The target is subunit TFB5 of the general transcription and DNA repair factor IIH, from Dothideomycetidae. Its site combines a lysine-rich helix, a hydrophobic patch shared with a second helix, and a neighbouring strand and loop.

Target sequence: MPRAVAGVLVECDPSIKAILIKIDTEHNHDFIVEDIDDEHVLVKNMKQDELKRLLKEALKDTVKEPEEGSESD

Starting antibody Fv: VH: QVQLVQSGAEVKKPGASVKVSCKGSGYNFYQHSIHWVRQAPGQRLEWIGEIDPQLGEIKYNQKFKGRVTLTVDISASTAYMELSSLRSEDTAVYYCAREKQWIPYVFDIWGQGTLVTVSS VL: DVVMTQSPLSLPVTPGEPASISCRSSQSLLNKLGLQLLNWYLQKPGQSPQLLIYGASKRASGVPDRFSGSGSGTDFTLKISRVEAEDVGVYYCMQGLQLPLTFGQGTKVEIK

Predicted structure:
């Protein structure tokens, strides 16, 4: 048997899955237990929150903050 | 069957508060953010805010500054939106919507809507 | 806020004919990973909105292939290759790039 690790099934489209696999590779394969098919991966239960956080960071552009004082001279 | 079921229509007077519930079923509630969107008569859809049960994050449209509170009860698979200091312009259908897993800001399941009418 | 502008706002159609709806954003919806953060929803009469297209061009599950989305940056199009009676309703585009999330005005599609 491969690893006996509790996992959660994540359903996502292939473009999101590609990003998750990239994140997993960059973190020494710490997140993904098994690549199931084009739209599913099995993620370590204990790591799913951190993986979601990393994905949200990767998908987020820099949010432009309103410039303070730029016009106030 | 994946669905979001909202609480029933409400009639309120100006200055009151309303709390709308949104119960999810048929899916893992923890893994999906819930968004709230309203539609006033003759107006476009308007985003109110988001609550993420998994990450504990809450984000609000600044337009509703201080008047809206989003909460969840994970054990009951239910999200709530409370809007206070109601005005007549808050008359709208209020929807909850489920964010697609792992794809931010894509709303794949919507509740049936809750009509909130604010009149004196 | 990112302003979303749809045209036309009203689109009477004959069944069997194509329809095309335009959506323009006040800034590019392309994120740094190359994703176009533009979604399309349909609100049929008396119903809540339903997802049609996400990522500018990807059909949601169960959406017929007569619906297609295209475009990039600031200009996006939803096409219906042959309109059917069940396609009537109001179509909204929505941007997912930055908060607050914002919708277009809606395009009402109805049978002539």
């Amino acid at each position: 048997m491969p690893r006996a690790v509790a996992g959660v099934l994540v359903e996502c489209d292939p473009s999101i899955k590609a990003i998750l696999i990239k994140i997993d590779t960059e973190h020494n394969h710490d997140f993904i237990v098994e690549d199931i098919d084009d739209e599913h991966v099995l993620v370590k239960n204990m790591k799913q929150d951190e993986l979601k956080r990393l994905l949200k960071e990767a998908l987020k552009d820099t949010v432009k903050e309103p410039e303070e004082g730029s016009e106030s001279d | 069957q994946v669905q979001l079921v909202q609480s029933g229509a409400e009639v309120k007077k100006p200055g009151a508060s309303v709390k709308v519930s949104c119960k999810g079923s048929g899916y893992n509630f923890y893994q999906h953010s819930i968004h709230w969107v309203r539609q006033a008569p003759g107006q476009r859809l308007e985003w109110i805010g988001e609550i993420d049960p998994q990450l504990g994050e809450i984000k609000y449209n600044q337009k509703f500054k201080g008047r809206v509170t989003l909460t969840v009860d994970i054990s009951a698979s239910t999200a709530y939106m409370e809007l206070s200091s109601l005005r007549s312009e808050d008359t709208a259908v209020y929807y909850c919507a489920r964010e697609k897993q792992w794809i931010p800001y894509v709303f794949d399941i919507w509740g049936q809507g809750t009509l909130v009418t604010v009149s004196s | 806020d990112v302003v979303m502008t749809q045209s036309p706002l009203s689109l009477p159609v004959t069944p069997g004919e194509p329809a095309s709806i335009s959506c323009r954003s006040s800034q590019s919806l392309l994120n740094k990973l190359g994703l176009q953060l533009l979604n399309w929803y349909l609100q049929k009469p008396g119903q809540s909105p339903q997802l049609l297209i996400y990522g500018a061009s990807k059909r949601a599950s169960g959406v017929p292939d007569r619906f297609s989305g295209s475009g990039s940056g600031t200009d996006f199009t939803l096409k219906i290759s042959r309109v059917e009676a069940e396609d009537v309703g109001v179509y909204y585009c929505m941007q997912g790039l930055q908060l607050p999330l914002t919708f277009g005005q809606g395009t009402k599609v109805e049978i002539k």

Numbering runs sequentially along each chain, not by an antibody scheme. Binder residues are marked VH or VL, and unmarked residues belong to the target. All structures and effects on binding are computed predictions, not measurements.

## Candidate 1

With Q to K at VH position 54 and W to D at VH position 102, predicted binding gets far worse than in the starting design. Beforehand, VH Q54 in CDR-H2 hydrogen-bonds to Q48, D49 and K52, while VH W102 in CDR-H3 nestles among V10, L20, L51, K52 and L55. The candidate cannot be placed reliably, so its contacts are unknown. A carboxylate in a hydrophobic patch and a lysine beside K52 are both plausible liabilities.

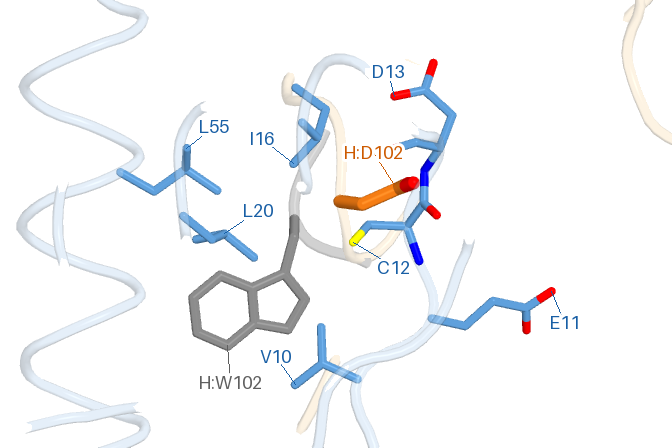
W to D at VH position 102, laid onto the earlier pose near V10, L20 and L55, with the old side chain gray, the new one orange and target residues blue. In every panel, a dashed line is a polar contact in that particular model; the discussion ignores those that don't recur across predictions.

## Candidate 2

Carrying Y to R at VH position 30 and K to H at VL position 58, the binder is about unchanged in predicted binding. In CDR-H1, VH R30 turns the tyrosine's hydrogen bond with D49 into a salt bridge. In CDR-L2, VL H58 gives up the lysine's salt bridge with D13 and hydrogen bond to S15. Gain and loss may cancel, and the starting design remains the running best.

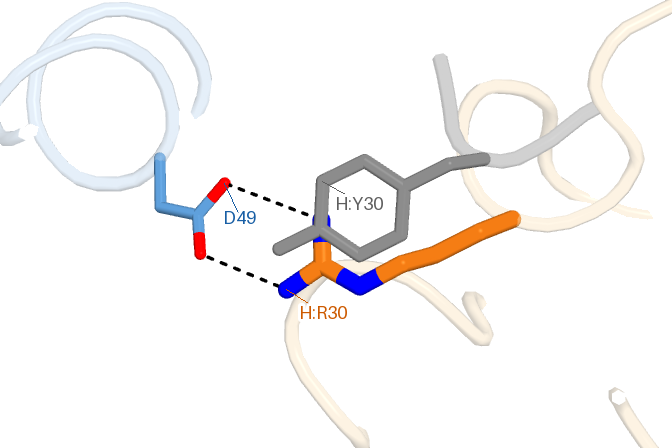
Y to R at VH position 30, with D49.

## Candidate 3

Relative to the running best, V to I at VH position 106 strengthens the modelled association. Neither side chain at this CDR-H3 position keeps contact with the target. Nearby, however, VH Q101 gains a hydrogen bond to the L9 backbone and VH W102 reaches Q48, suggesting that the extra methyl group helps by adjusting the loop. The swap is carried forward.

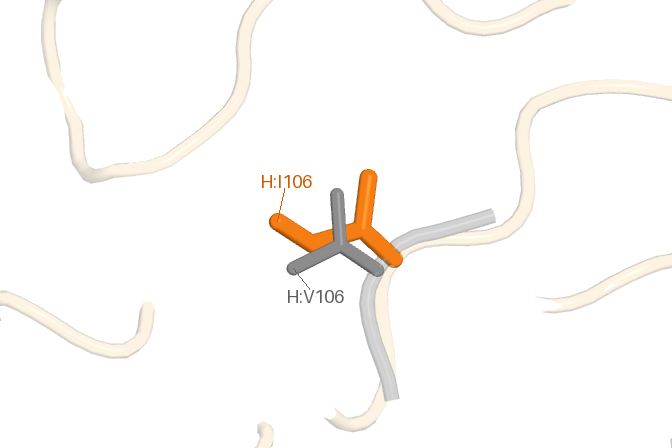
V to I at VH position 106, with no target residue close enough to draw.

## Candidate 4

For E to K at VH position 57 and Y to I at VL position 54, computed binding gets worse. The charge reversal in CDR-H2 removes a salt bridge with K56 and sets a lysine near K60, probably an unfavourable pairing. The VL framework swap loses only glancing contact with D13 and E39. The binder shifts, parting VH Y30 from D49 and breaking the bridge from VH D52 to K52.

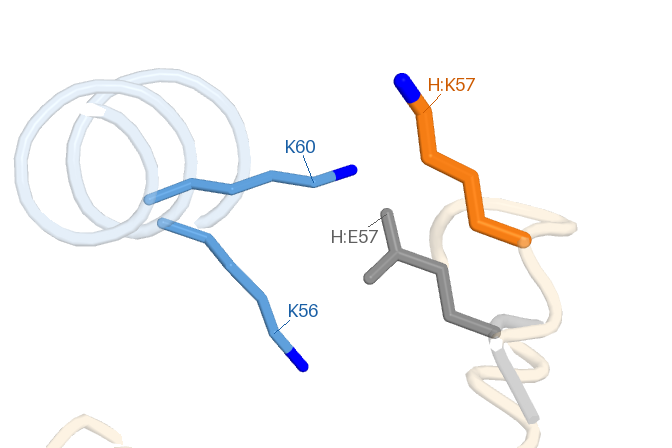
E to K at VH position 57, with K56 and K60.

## Candidate 5

Carrying Q to E at VH position 31 and Q to D at VH position 54, the binder is impaired in predicted binding. VH E31 trades the glutamine's hydrogen bond to Q48 for a backbone hydrogen bond with K52. The shorter VH D54 loses the bonds to Q48, D49 and K52, and the pose moves. Added acid need not suit this basic helix, perhaps because D49 lies among its positive charges.

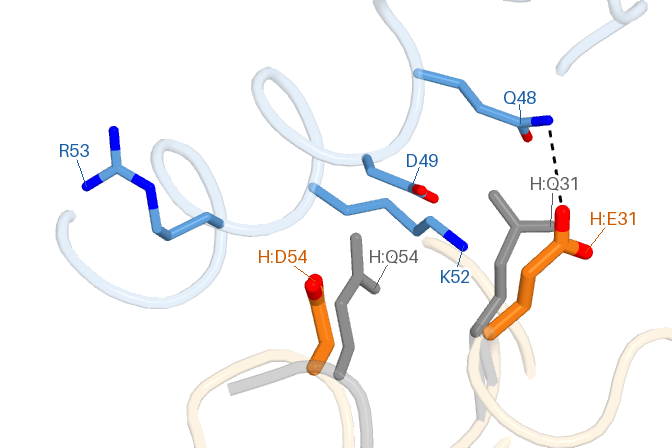
Q to E at VH position 31 and Q to D at VH position 54, with Q48, D49, K52 and R53 and the old binder laid onto the new pose.

## Candidate 6

Together, Y to F at VH position 30 and D to G at VH position 52 weaken the modelled association. VH F30 lacks the hydroxyl that can bond to D49 and loses that contact, while glycine in CDR-H2 removes the salt bridges with K52 and K56. In the shifted pose VH E50 and VH E99 pair with K56, apparently without making up the loss.

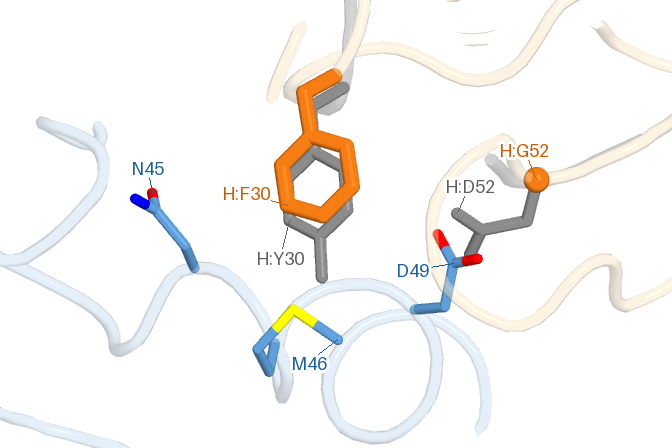
Y to F at VH position 30 and D to G at VH position 52, with N45, M46 and D49 and the old binder laid onto the new pose.

## Candidate 7

With D to N at VH position 52 and L to P at VH position 55, predicted binding gets worse. Neutral VH N52 cannot keep the bridges to K52 and K56. VH L55 lies along D49, K52, R53 and K56, whereas proline only grazes R53. The binder moves, and VH Q54 loses hydrogen bonds. Lost charge, lost packing or a distorted CDR-H2 could each contribute.

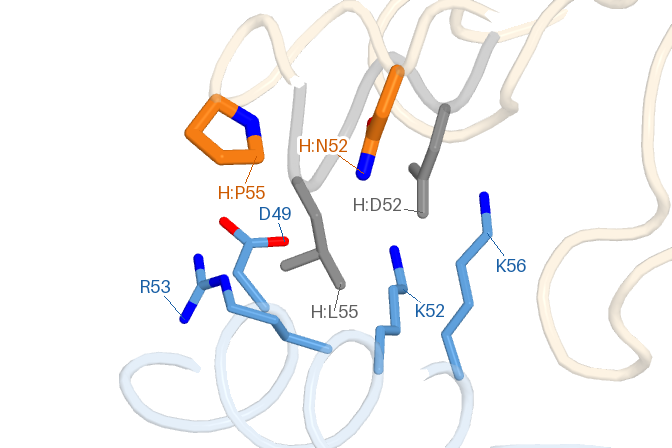
D to N at VH position 52 and L to P at VH position 55, with D49, K52, R53 and K56.

## Candidate 8

Carrying Y to H at VH position 105, the binder is essentially unchanged in computed binding. The CDR-H3 tyrosine has no lasting target contact, while histidine rests against V63. That contact seems to add little, and the swap is not kept.

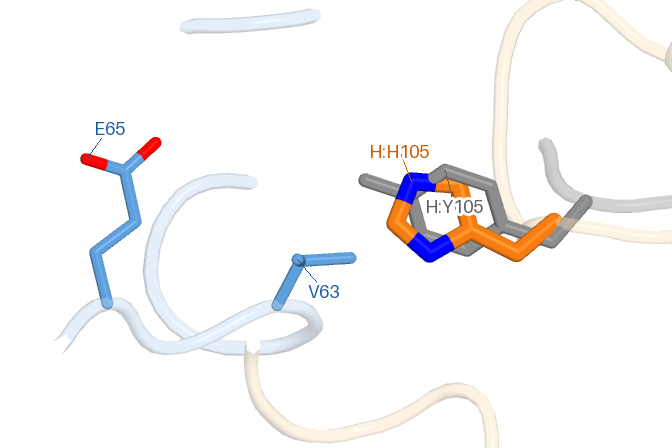
Y to H at VH position 105, with V63 and E65.

## Candidate 9

Relative to the running best, D to E at VH position 52 and E to I at VH position 57 weaken the predicted association. VH E52 keeps its charge but forfeits the bridges to K52 and K56, suggesting that side-chain length matters here. VH I57 also loses the pairing with K56, so neither swap can be blamed alone.

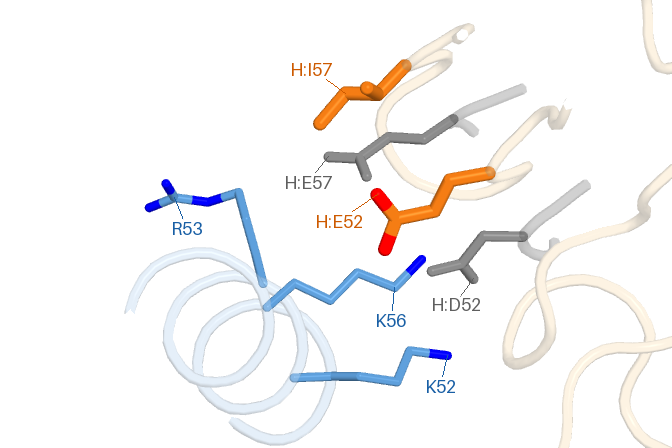
D to E at VH position 52 and E to I at VH position 57, with K52, R53 and K56.

## Candidate 10

For P to I at VH position 104 and L to I at VL position 97, modelled binding gets better. Where the CDR-H3 proline meets only L59, isoleucine spans K56, L59 and K60. In CDR-L3, faint contact with T62, V63 and K64 becomes a main-chain hydrogen bond between VL I97 and K64. The pose shifts, pairing VH E50 and VH E57 with K60 while releasing CDR-H1 bonds to Q48 and D49. Either swap may drive the gain, and both are carried forward.

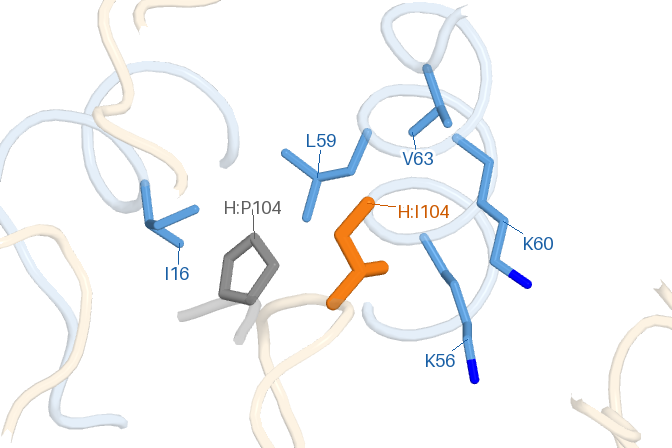
P to I at VH position 104, with I16, K56, L59, K60 and V63.

## Candidate 11

Carrying E to D at VH position 57 and N to R at VL position 31, the binder is impaired in predicted binding. The shorter acid pairs with K56 instead of K60. In CDR-L1, arginine stays against T62 but now bonds to its backbone. The binder shifts, regaining contacts with D49 and K52 but losing the bridges from VH E50 to K60 and VH E99 to K56. This mixed exchange does not clearly explain the decline.

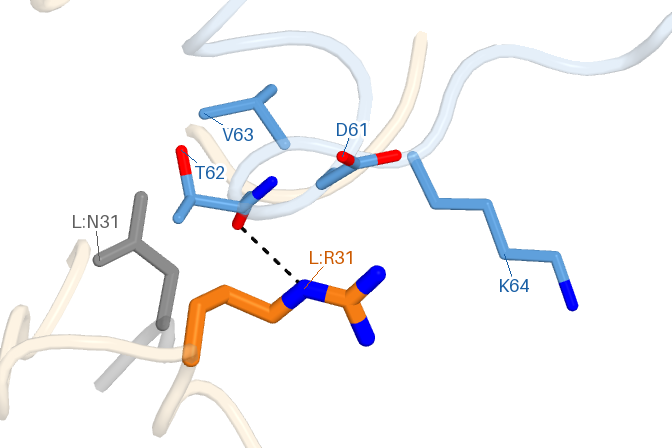
N to R at VL position 31, with D61, T62, V63 and K64.

## Candidate 12

On its own, I to L at VH position 104 weakens the computed association. Leucine sits against D13 and I16 instead of K56, L59 and K60. The shifted binder loses its bridges to K60, while VH Y30 returns to D49. Since the side chains are isomers, shape probably matters: isoleucine branches nearer the backbone and may restrain the loop better.

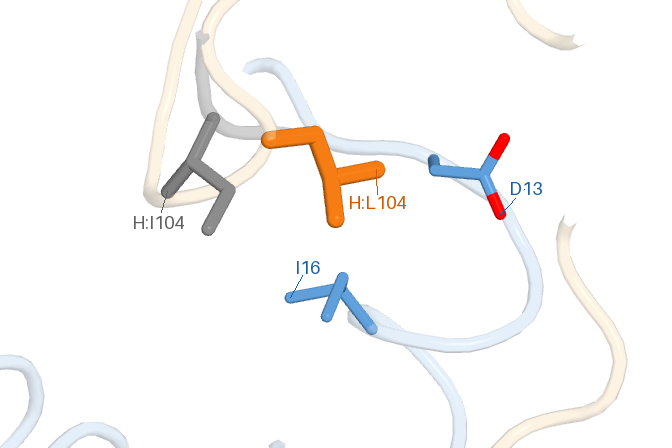
I to L at VH position 104, with D13 and I16 and the old binder laid onto the new pose.

## Candidate 13

With N to D at VH position 28 and E to Q at VH position 99, predicted binding gets better. In CDR-H1, VH D28 just brushes V8, where asparagine has no lasting contact. In CDR-H3, VH Q99 gives up a salt bridge with K56. The pose changes, restoring VH Y30 to Q48 and D49 and dropping the bridges to K60. A similar exchange accompanies the decline in candidate 12, so these contacts do not explain the gain. Both swaps join the running best.

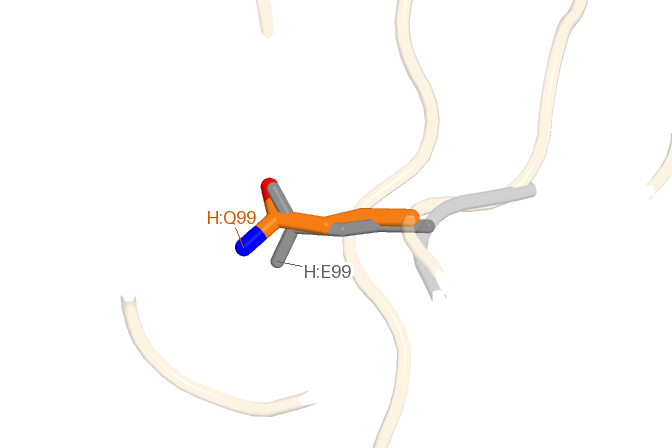
E to Q at VH position 99, with the old binder laid onto the new pose and no target residue close enough to draw.

## Candidate 14

Carrying L to R at VH position 55 and L to T at VL position 35, the binder is severely impaired in modelled binding. VH R55 still lies along K52, R53 and K56, but leaves D49 and brings positive charge close to K56, where repulsion is likely. In CDR-L1, the smaller threonine loosens the leucine's contact with D13. VH Q101 also loses its bond to the D13 backbone, so both regions may contribute.

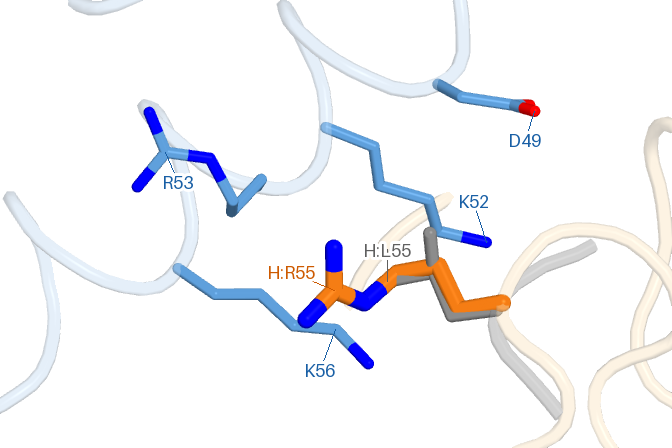
L to R at VH position 55, with D49, K52, R53 and K56.

## Candidate 15

Relative to the running best, K to V at VH position 59 does not appreciably alter the predicted association. It removes a CDR-H2 positive charge near K56, but valine makes no lasting contact. Packing of VH Q101 with E11 and VL L33 with S15 also lapses, possibly offsetting any relief. The lysine is retained.

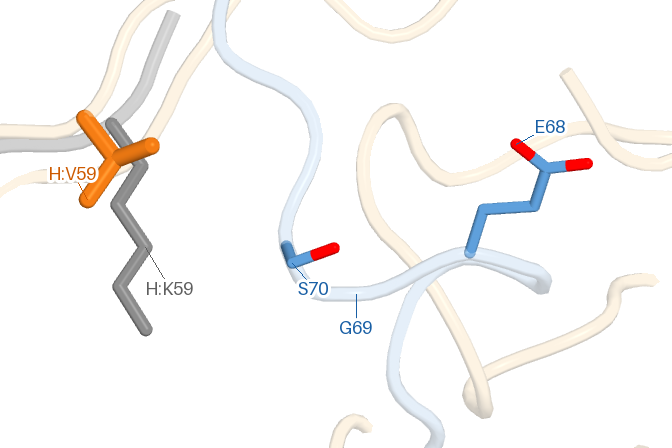
K to V at VH position 59, with E68, G69 and S70.

## Candidate 16

For I to M at VH position 103 and K to R at VL position 32, computed binding gets far worse. VH I103 in CDR-H3 fits against L55, K56 and L59, whereas methionine lies by the more polar E11, C12 and D13 in a shifted pose. The CDR-L1 swap replaces a light touch on T62 with contact on D61. Losing a hydrophobic anchor on the helix is a plausible cause, although the swaps are not tested separately.

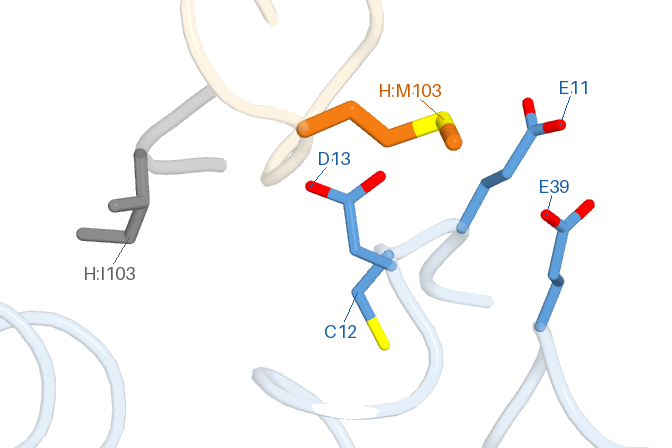
I to M at VH position 103, with E11, C12, D13 and E39 and the old binder laid onto the new pose.

## Final design

The overall best is candidate 13, which has a confidently modelled interface and is predicted to bind far better than the start. It carries N to D at position 28, E to Q at 99, P to I at 104 and V to I at 106 in VH, and L to I at position 97 in VL.

Final sequence: VH: QVQLVQSGAEVKKPGASVKVSCKGSGYDFYQHSIHWVRQAPGQRLEWIGEIDPQLGEIKYNQKFKGRVTLTVDISASTAYMELSSLRSEDTAVYYCARQKQWIIYIFDIWGQGTLVTVSS VL: DVVMTQSPLSLPVTPGEPASISCRSSQSLLNKLGLQLLNWYLQKPGQSPQLLIYGASKRASGVPDRFSGSGSGTDFTLKISRVEAEDVGVYYCMQGIQLPLTFGQGTKVEIK

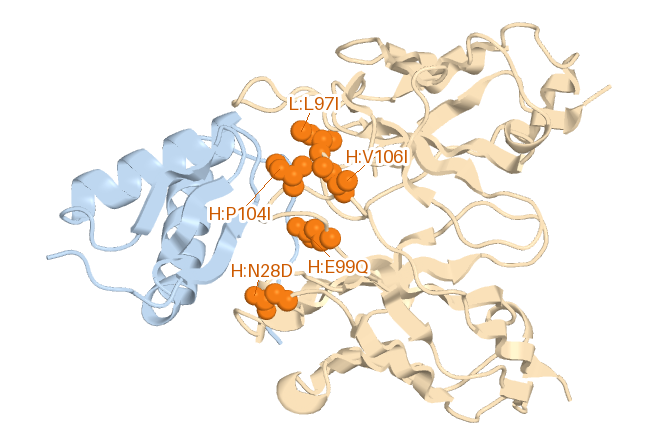
The final complex, with the target pale blue, the binder pale orange and side chains that differ from the start as orange spheres.

## What the target wants

Along the basic helix, the predictions favor the acids VH D52 and VH E57 facing K52 and K56, with nonpolar VH L55 alongside and neutral hydrogen-bonding groups, VH Q54 and VH Y30, at Q48 and D49. Over the hydrophobic patch they favor aromatic VH W102 and branched VH I103, VH I104 and VL L33. At the acidic edge, VH K100 pairs with E11 and VL K58 with D13, while VH Q31 and VH Q101 bond to the target backbone.

Single swaps support isoleucine over leucine at VH position 104 and over valine at VH position 106; the other preferences rest on paired swaps or modelled contacts. With that limit, the predictions argue against positive charge at VH positions 54, 55 and 57, acid at VH positions 54 and 102, and replacing VH D52 or VH I103.